The starting design is an antibody Fv whose heavy chain reaches over a loop and neighbouring strands of a Vibrio type II toxin of the PemK/MazF family, while its light chain meets a helix and the loop after it. All complexes here are computer models, and every binding outcome is a prediction drawn from them.

Target: MEVKSEGKRYFKMQYPDESCPIISVRGRSRPVTVLSENALVVLTKGVSKSRMGAMVSGVINYPNGNQDEVHGYIIFIKGKSIIVKLLKNIPIARINEQQRWVLQHYPNFDMRMK

Starting design: VH: EVQLVQSGAEVKKPGESLKISCKGSGYNFELSFIGWVRQMPGKGLEWMGIINLLRDKIRYSPSFQGQVTISADKSISTAYLQWSSLKASDTAMYYCARREYLPIDLGLDIWGQGTMVTVSS VL: DIQMTQSPSTLSASVGDRVTITCRASQSVRDYLAWYQQRPGKAPKLLIYKATSLQSGVPSRFSGSGSGTEFTLTISSLQPDDFATYYCQHDSIENPMATFGQGTKVEIK

Here is the predicted structure of the unmutated complex.
């Protein structure tokens, strides 16, 4: 899935199906399929378009065991995927750490969004 | 209590169809994989395939590709292994086993009790 | 695909013995290797994951070592419940071809 940006472009990384981060929101857990400093793509079970702009607050659990608290709002809904724009960016150090982790465990996986 | 409970033993004739089940309880079934393992009488463990319940992806061992169907119904926390036409050589014990999605690299940590399938004329 | 070969195929031992079982991979599997115990008539049980990590509830007399292509399961002092068949498995989440070794049967001497 391609995330279109109306501002500064941030590097976007995709995850292999077997090792997505899991975002937990009020006891519900869903995979994060694309990660960037300023936005997440979350694979849902289906979300009404009336949820555009709704707040999302929760915890991302990364495949390497690290966690980040995240707060954002839904800016795009397409099929079962949603894009959550973050109010506070994920640190670039986390993005770099996750890139290294994916390269180490999936050396043939192309994490770059096409 | 985390457990996998399999359907009961089956006695079948060659050419019949069969669908056996593996029901998970005590954990979030969807945040896991379910693998299937065959053990023929007196023999070792053979990997058949695995379903990624979070991403709805199925992978088969080459020896079993096209020979069986792996599926799941997440609404009832149940995975399935299915044959369209059984052979006598399908006589074996069949295990399901769980791998958690996170934490990664923990192996097959919970196993079902097994389902004995006997196929004889 | 990756072949996993165990040695020995059968091992006779007495209670109290130190038991060593070897697993070799046909190509490097790094540390993606698990060990399972199967007692007669029972489902397999995970002992060791990621080559050296002891699964919760498994006695400390079990240990795993190795990386790359050669791995070892050690039972420091064999107990009556340890007479069983042991399997190694290449446990890669990317590789749907998770392959078991042929097994090592540990029998009473």
């Amino acid at each position: 899935m391609e995330v279109k940006s109306e501002g500064k472009r941030y590097f976007k990384m995709q995850y292999p199906d077997e090792s997505c981060p899991i975002i937990s929101v009020r006891g519900r857990s869903r995979p994060v399929t694309v990660l960037s400093e300023n936005a997440l793509v979350v694979l849902t079970k289906g979300v009404s378009k009336s949820r555009m702009g709704a707040m999302v607050s929760g915890v991302i659990n990364y495949p390497n065991g690290n966690q980040d608290e995240v707060h954002g709002y839904i800016i795009f809904i397409k099929g079962k995927s949603i894009i959550v724009k973050l109010l506070k960016n994920i640190p670039i150090a986390r993005i770099n750490e996750q890139q290294r982790w994916v390269l180490q465990h999936y050396p043939n996986f192309d994490m770059r969004m096409k | 209590e985390v457990q996998l409970v399999q359907s009961g033993a089956e006695v079948k004739k060659p050419g019949e169809s069969l669908k056996i089940s593996c029901k998970g309880s005590g954990y979030n079934f969807e945040l896991s994989f379910i693998g299937w393992v065959r053990q023929m009488p007196g023999k070792g463990l053979e990997w058949m395939g695995i379903i990624n319940l979070l991403r709805d992806k199925i992978r088969y061992s080459p020896s079993f590709q096209g020979q069986v169907t792996i599926s799941a119904d997440k609404s009832i926390s149940t995975a399935y292994l299915q044959w369209s036409s059984l052979k006598a050589s399908d006589t074996a014990m069949y295990y399901c086993a769980r791998r958690e999605y996170l934490p990664i690299d923990l192996g097959l940590d919970i196993w079902g009790q097994g389902t004995m399938v006997t196929v004889s004329s | 695909d990756i072949q996993m070969t165990q040695s020995p195929s059968t091992l006779s031992a007495s209670v109290g013995d130190r038991v060593t079982i070897t697993c070799r991979a046909s190509q490097s599997v790094r540390d993606y290797l698990a060990w399972y115990q199967q007692r007669p008539g029972k489902a397999p049980k995970l002992l060791i994951y990621k080559a050296t990590s002891l699964q919760s509830g498994v006695p400390s007399r079990f240990s795993g070592s190795g990386s790359g292509t050669e791995f070892t399961l050690t039972i420091s002092s064999l107990q009556p419940d340890d007479f069983a068949t042991y399997y190694c498995q290449h446990d890669s989440i990317e590789n749907p071809m998770a392959t078991f070794g042929q097994g090592t049967k540990v029998e009473i001497k």

Binder residues carry H: or L: for the heavy or light chain, and target residues have no prefix. Numbering is sequential along each chain. CDR-H2 and CDR-H3 converge on the acidic D17–C20 loop and the nonpolar I22 and P31, while the light chain lies against Q104–Y106. Each step modifies the parent, the best design so far.

Step 1 makes the substitutions H:Y101→H and L:A98→P. The tyrosine lies along E18–C20 and I22, hydrogen bonding to the loop's backbone; the alanine has no stable contact. The pair is flagged as probably binding far more loosely than the parent. No reliable pose emerges, so either lost loop contacts or a proline distorting CDR-L3 could be responsible.

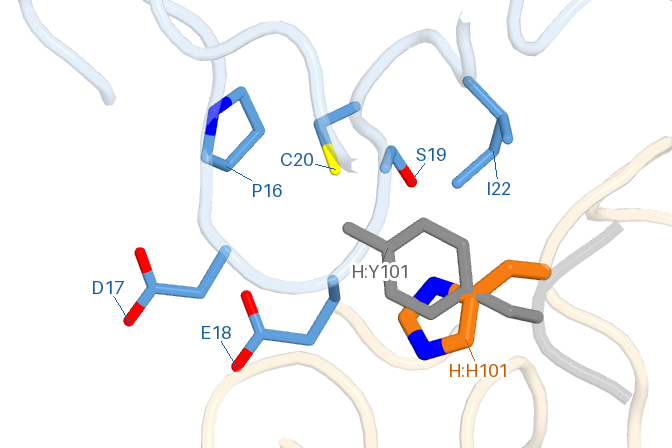
H:Y101→H beside target P16–C20 and I22, with the old side chain gray, the new one orange and target residues blue. The close-ups each come from a single predicted structure, whose polar contacts are dashed; some don't hold up in repeat predictions, and the text doesn't count them.

Step 2 combines H:N52→H, H:I104→T and L:Y32→Q. The old residues bond to the D17 backbone, touch W101 and touch H105, respectively. Following these changes, the binder is predicted to hold much less tightly. Its placement is uncertain, and disturbing separate parts of the interface together may be too much.

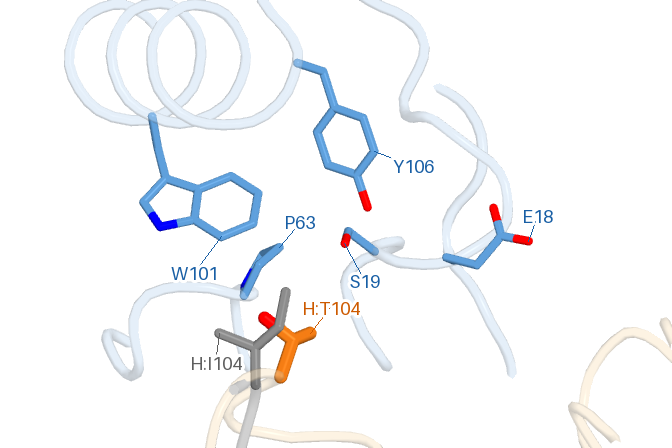
H:I104→T with target E18, S19, P63, W101 and Y106.

Step 3 brings H:N28→R, H:N52→L and H:P103→N. Of these, only H:N52 has a steady contact, its bond to the D17 backbone. The variant is expected to surpass the parent, and all three substitutions carry forward. H:R28 hydrogen bonds to S29, H:L52 grazes D17 and E18, and H:N103 makes no lasting contact. H:K57 gains a salt bridge to E18, while H:E30 loses its bridges to R30 and K45. The new polar contacts may outweigh the losses, but no substitution can be credited alone.

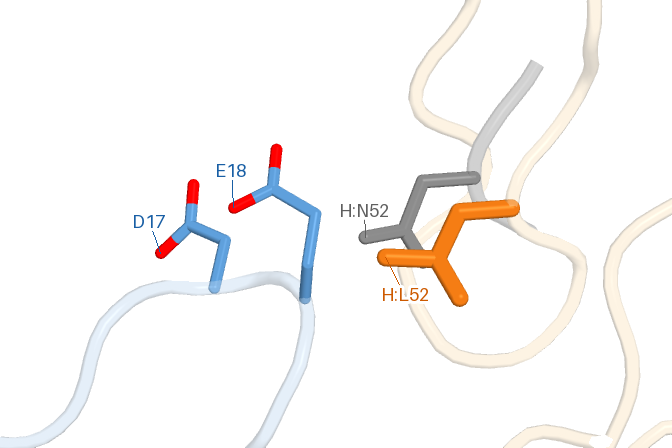
H:N52→L beside target D17 and E18.

Step 4 tries H:L102→P and L:E94→R. The leucine rests on I22; the glutamate touches Y106 and P107 and bonds to N108. The predicted call is weakened binding. The proline moves to S19, C20 and P63, the arginine bonds to the H105 backbone, and both position 102 and H:L54 leave I22. Uncovering that nonpolar side chain may cost more than the new contacts return.

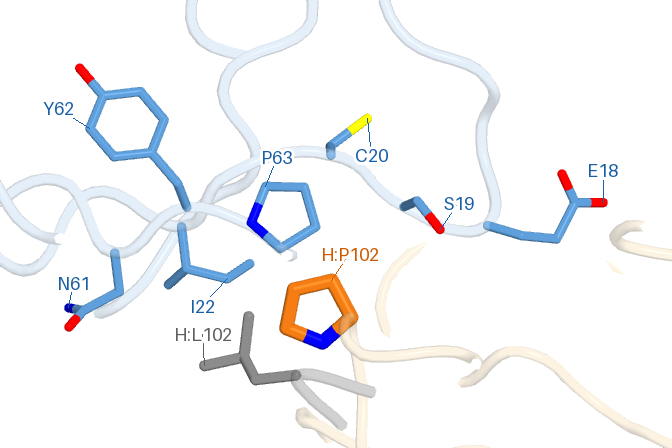
H:L102→P among target E18–C20, I22 and N61–P63.

Step 5 introduces H:K57→E, L:R30→Y and L:Y32→H. The lysine forms salt bridges with D17 and E18, the arginine bonds to the Q104 backbone, and the tyrosine brushes Q104 and H105. This set is probably a looser binder than the parent. L:Y30 trades the hydrogen bond for contact with P107, L:H32 only skims H105, and H:E57 puts a negative charge beside D17. Turning attraction into repulsion is a likely contributor.

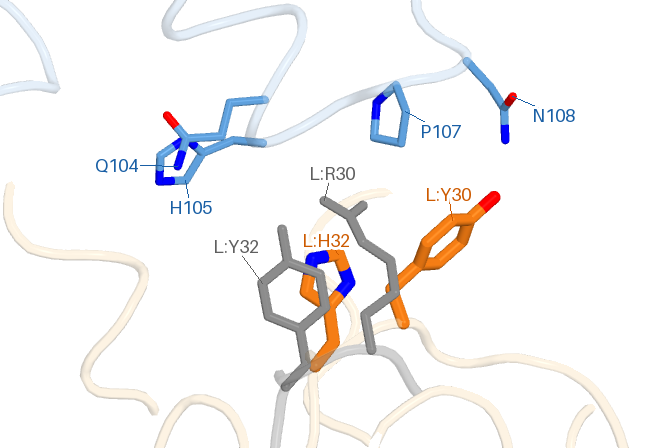
L:R30→Y and L:Y32→H near target Q104, H105, P107 and N108.

Step 6 pairs H:R55→Y with H:D105→F. The arginine lies across D17, P31 and L43 and pairs with D17's charge; the aspartate hydrogen bonds to target H105. With these changes, predicted binding falls sharply. Both rings touch the same partners, but the salt bridge and hydrogen bond are gone, suggesting that bulk does not make up for losing both.

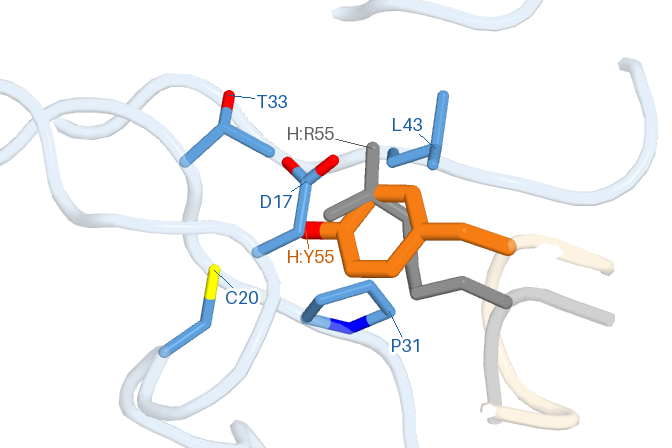
H:R55→Y with target D17, C20, P31, T33 and L43.

Step 7 makes H:L54→N, H:Y101→R and L:Y32→P. The leucine covers I22 and P31, H:Y101 lines the loop and bonds to the C20 backbone, and L:Y32 lightly meets the helix. The variant is expected to fall far short of the parent. No dependable pose is found; polar or charged groups replacing the cover over I22, or a proline in CDR-L1, are plausible causes.

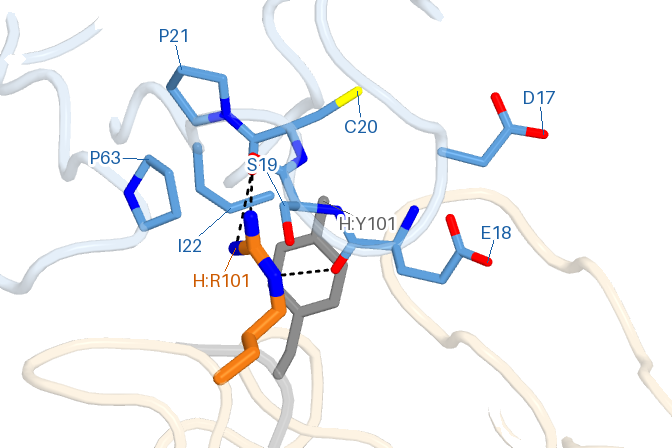
H:Y101→R beside target D17–I22 and P63.

Step 8 tests H:Y101→M and L:Y32→N, removing the ring along E18–C20 and I22 and the ring near Q104 and H105. The call is essentially unchanged predicted binding, and the parent stays. Methionine keeps only I22, asparagine has no regular partner, and H:L102 picks up N61. Neither ring appears indispensable, although opposing effects could cancel.

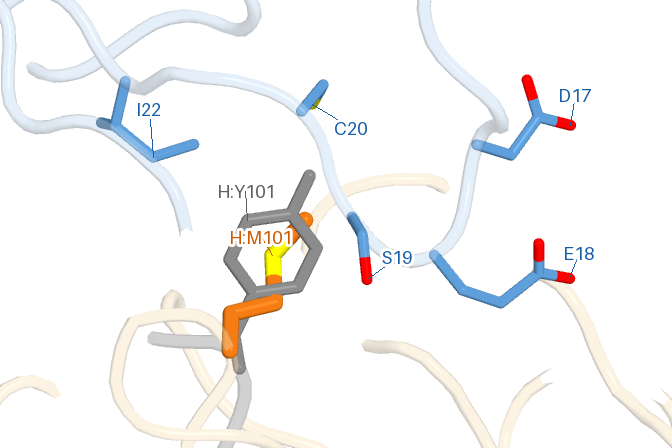
H:Y101→M beside target D17–C20 and I22.

Step 9 combines H:L102→Y, H:D105→S and L:Y32→F. The old residues touch I22, bond to H105 and graze the helix, respectively. The combination is flagged as probably much looser. The model gives no trustworthy pose. Tyrosine may be too large beside I22, and serine may not reach H105.

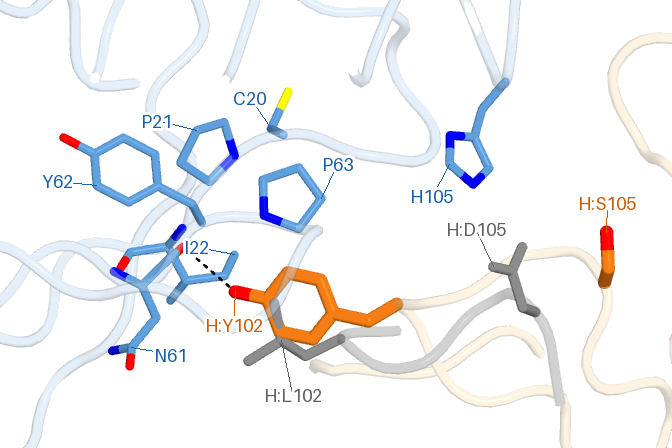
H:L102→Y and H:D105→S with target C20–I22, N61–P63 and H105.

Step 10 brings H:L52→Q, H:Y101→F and L:E94→Y. The leucine skims D17 and E18, the tyrosine bonds to the C20 backbone, and the glutamate engages Y106–N108. After these substitutions, the binder is predicted to hold less tightly. H:Q52 gains a bond to the D17 backbone, but H:F101 keeps its packing without the hydroxyl's bond, and L:Y94 retains only Y106. The losses may outweigh the gain.

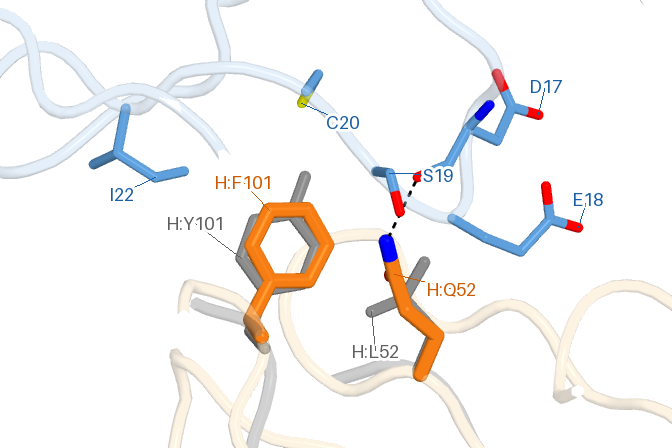
H:Y101→F and H:L52→Q beside target D17–C20 and I22.

Step 11 tries H:L52→Y, H:R55→F and H:D105→Y, replacing a light contact with D17 and E18, the arginine's salt bridge to D17 and the aspartate's bond to H105. The variant is expected to fall short of the parent. H:Y52 bonds to E18, H:F55 covers D17, C20, P31 and L43, and H:Y105 still bonds to H105. However, H:K57 also loses its bridge to E18, so weaker charge pairing may contribute.

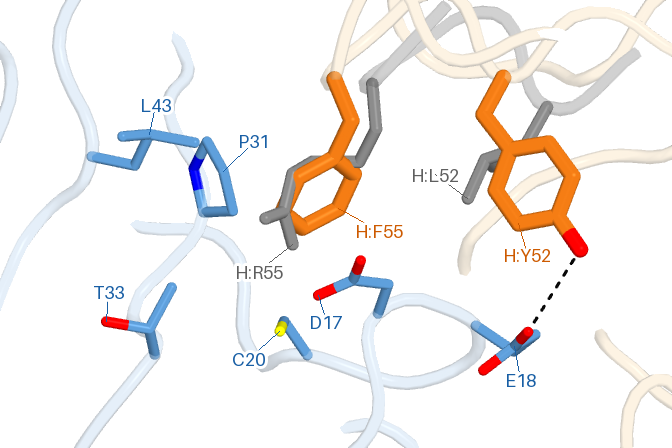
H:R55→F and H:L52→Y with target D17, E18, C20, P31, T33 and L43.

Step 12 pairs H:L31→H with H:Y101→Q. Both old residues touch I22, and the tyrosine also lines E18–C20 and bonds to the C20 backbone. The predicted call is improved binding, and both substitutions carry forward. H:H31 keeps I22 and adds a hydrogen bond to S29, while the slimmer H:Q101 preserves the C20 bond and I22 contact. H:R28 gains the G27 backbone and H:L54 reaches S29 and R30, so together the pair may seat the heavy chain more closely on this strand.

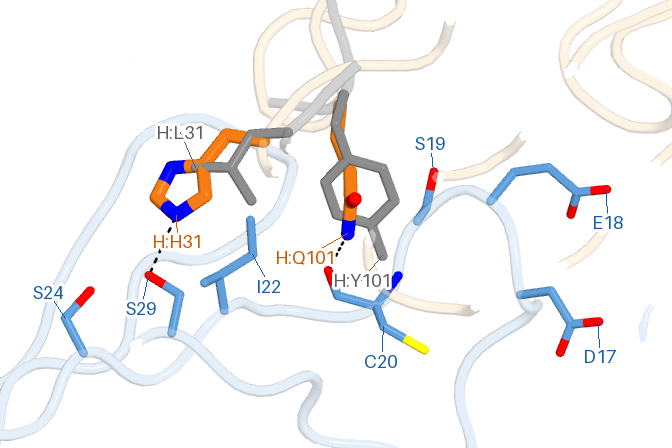
H:Y101→Q and H:L31→H with target D17–C20, I22, S24 and S29.

Step 13 makes H:L102→V and L:I93→L. The leucine touches I22 and N61; the isoleucine touches H105 and Y106, with its backbone bonded to Y106. This pair probably binds far more loosely than the parent. Valine keeps only I22. L:L93 keeps its packing but loses the backbone bond, and L:E94 leaves Y106. Moving the side chain's branch point may unsettle CDR-L3, though these modest shifts hardly explain so large a drop.

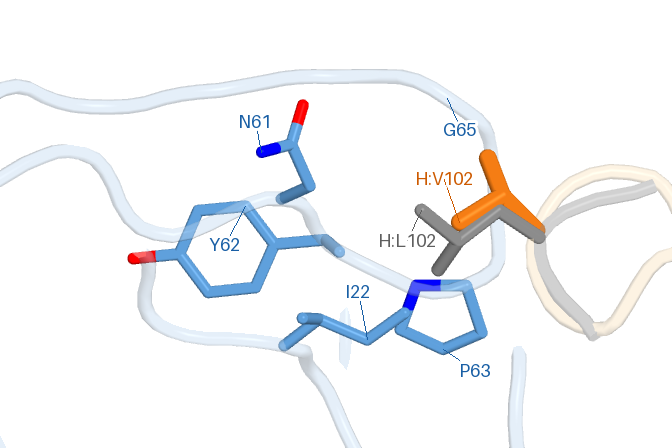
H:L102→V with target I22, N61–P63 and G65.

Step 14 combines H:F33→H, H:L102→V and H:I104→P. The old residues touch E18, I22 with N61, and E18 with W101, respectively. Following these changes, the binder is predicted to hold more tightly, and it becomes the parent. H:H33 adds a bond to the E18 backbone, H:V102 keeps I22 and H:P104 keeps W101. H:N103 now bonds backbone to backbone with P63, perhaps because proline sets a suitable loop shape. Valine is evidently acceptable here, which casts suspicion on L:I93→L in step 13.

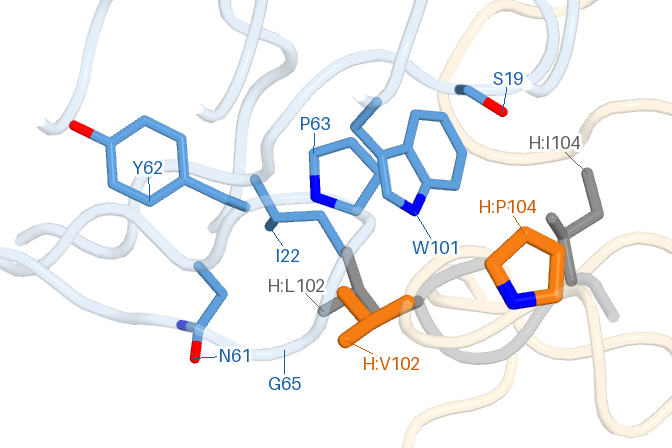
H:L102→V and H:I104→P with target S19, I22, N61–P63, G65 and W101.

Step 15 introduces H:Q101→Y, H:P104→I and L:I93→L. The glutamine bonds to C20 and touches I22, the proline meets W101, and the isoleucine meets Y106. The variant is expected to fall far below the parent. Tyrosine bonds to the D17 backbone instead, while the other two keep their partners and L:L93 adds H105. The contacts explain little, but leucine at L:93 again accompanies a large predicted loss.

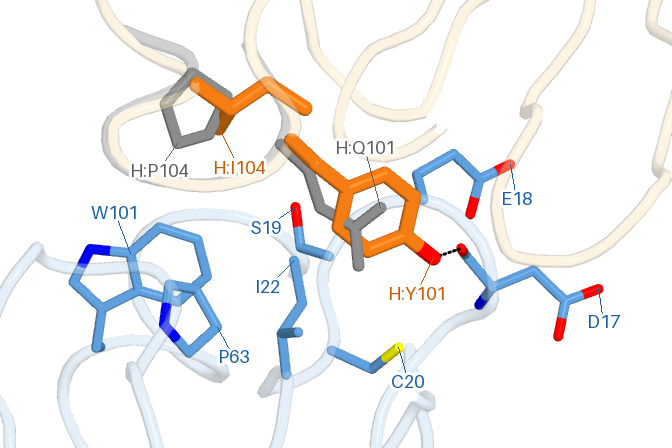
H:Q101→Y and H:P104→I with target D17–C20, I22, P63 and W101.

Step 16 tests H:R55→H, H:Q101→I and H:D105→T. The old residues supply a salt bridge to D17 and hydrogen bonds to C20 and H105. The call is greatly weakened predicted binding. Histidine still touches D17, P31 and L43, and isoleucine touches I22, but threonine loses its contact and all those polar links disappear. L:R30 also releases Q104, and H:K74 approaches the like-charged R30. The losses probably add up.

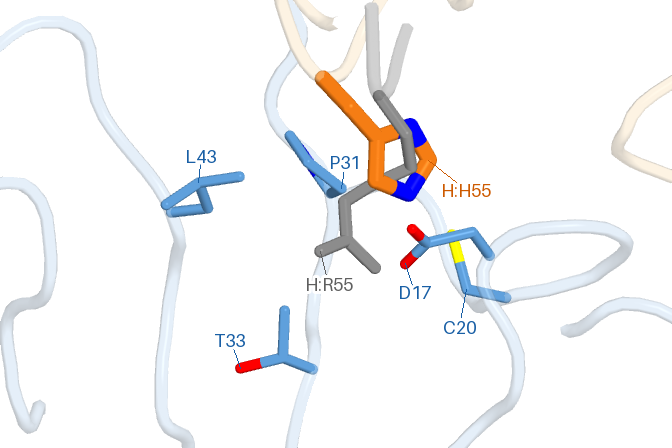
H:R55→H with target D17, C20, P31, T33 and L43.

Step 17 makes H:R55→L, L:Y32→F and L:E94→N. The arginine bridges to D17 and covers C20, P31 and L43; the tyrosine bonds to the Q104 backbone and touches H105; the glutamate touches Y106. This set is probably indistinguishable from the parent, which stays. Leucine keeps D17, C20 and P31, phenylalanine keeps H105 and asparagine keeps Y106. The H:55 salt bridge therefore seems dispensable here. Every earlier replacement at H:55 was aromatic and also changed H:D105, so either feature could explain those losses.

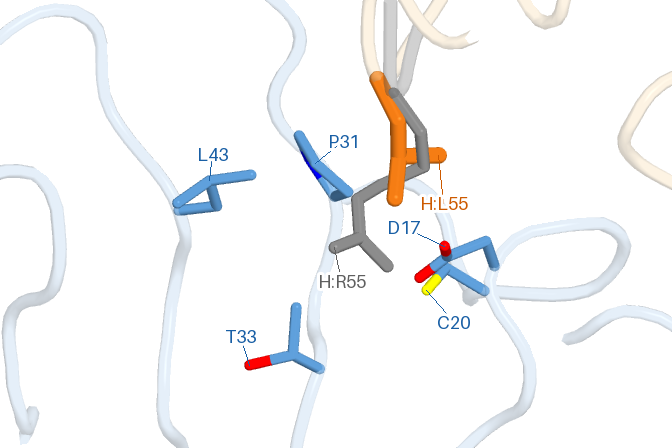
H:R55→L with target D17, C20, P31, T33 and L43.

The best design comes from step 14, with a confidently modelled interface and far better predicted binding than the start. It carries H:N28→R, H:L31→H, H:F33→H, H:N52→L, H:Y101→Q, H:L102→V, H:P103→N and H:I104→P, with the light chain unchanged.

Final design: VH: EVQLVQSGAEVKKPGESLKISCKGSGYRFEHSHIGWVRQMPGKGLEWMGIILLLRDKIRYSPSFQGQVTISADKSISTAYLQWSSLKASDTAMYYCARREQVNPDLGLDIWGQGTMVTVSS VL: DIQMTQSPSTLSASVGDRVTITCRASQSVRDYLAWYQQRPGKAPKLLIYKATSLQSGVPSRFSGSGSGTEFTLTISSLQPDDFATYYCQHDSIENPMATFGQGTKVEIK

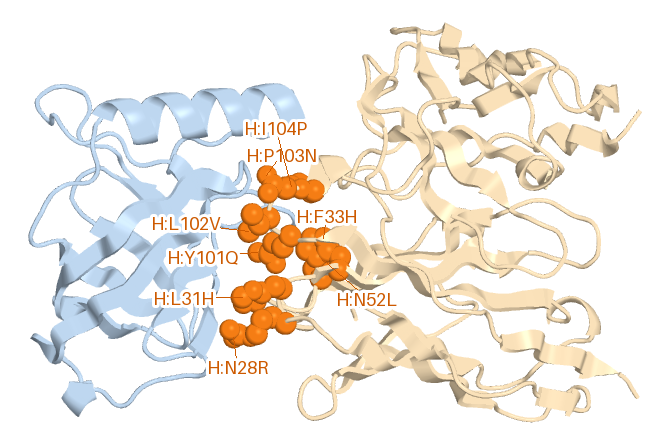
The final complex, with the target pale blue, the binder pale orange and side chains that differ from the start shown as orange spheres.

The predictions favor positive charge facing D17 and E18, from H:K57 and H:R59, with arginine or leucine at H:55 lying across C20 and P31. Around I22 they favor modest nonpolar side chains, H:L54 and H:V102, bordered by hydrogen bond donors: H:R28 and H:H31 toward S29, H:H33 toward the E18 backbone and H:Q101 toward the C20 backbone. At the helix and its following loop, they favor H:P104 against W101, H:D105 bonding to H105, L:R30 reaching Q104 and L:I93 against Y106.

They disfavor negative charge at H:57, proline or tyrosine at H:102, leucine at L:93, and rings at H:55 combined with replacement of H:D105. Because every step changes several residues, these preferences are best supported as combinations.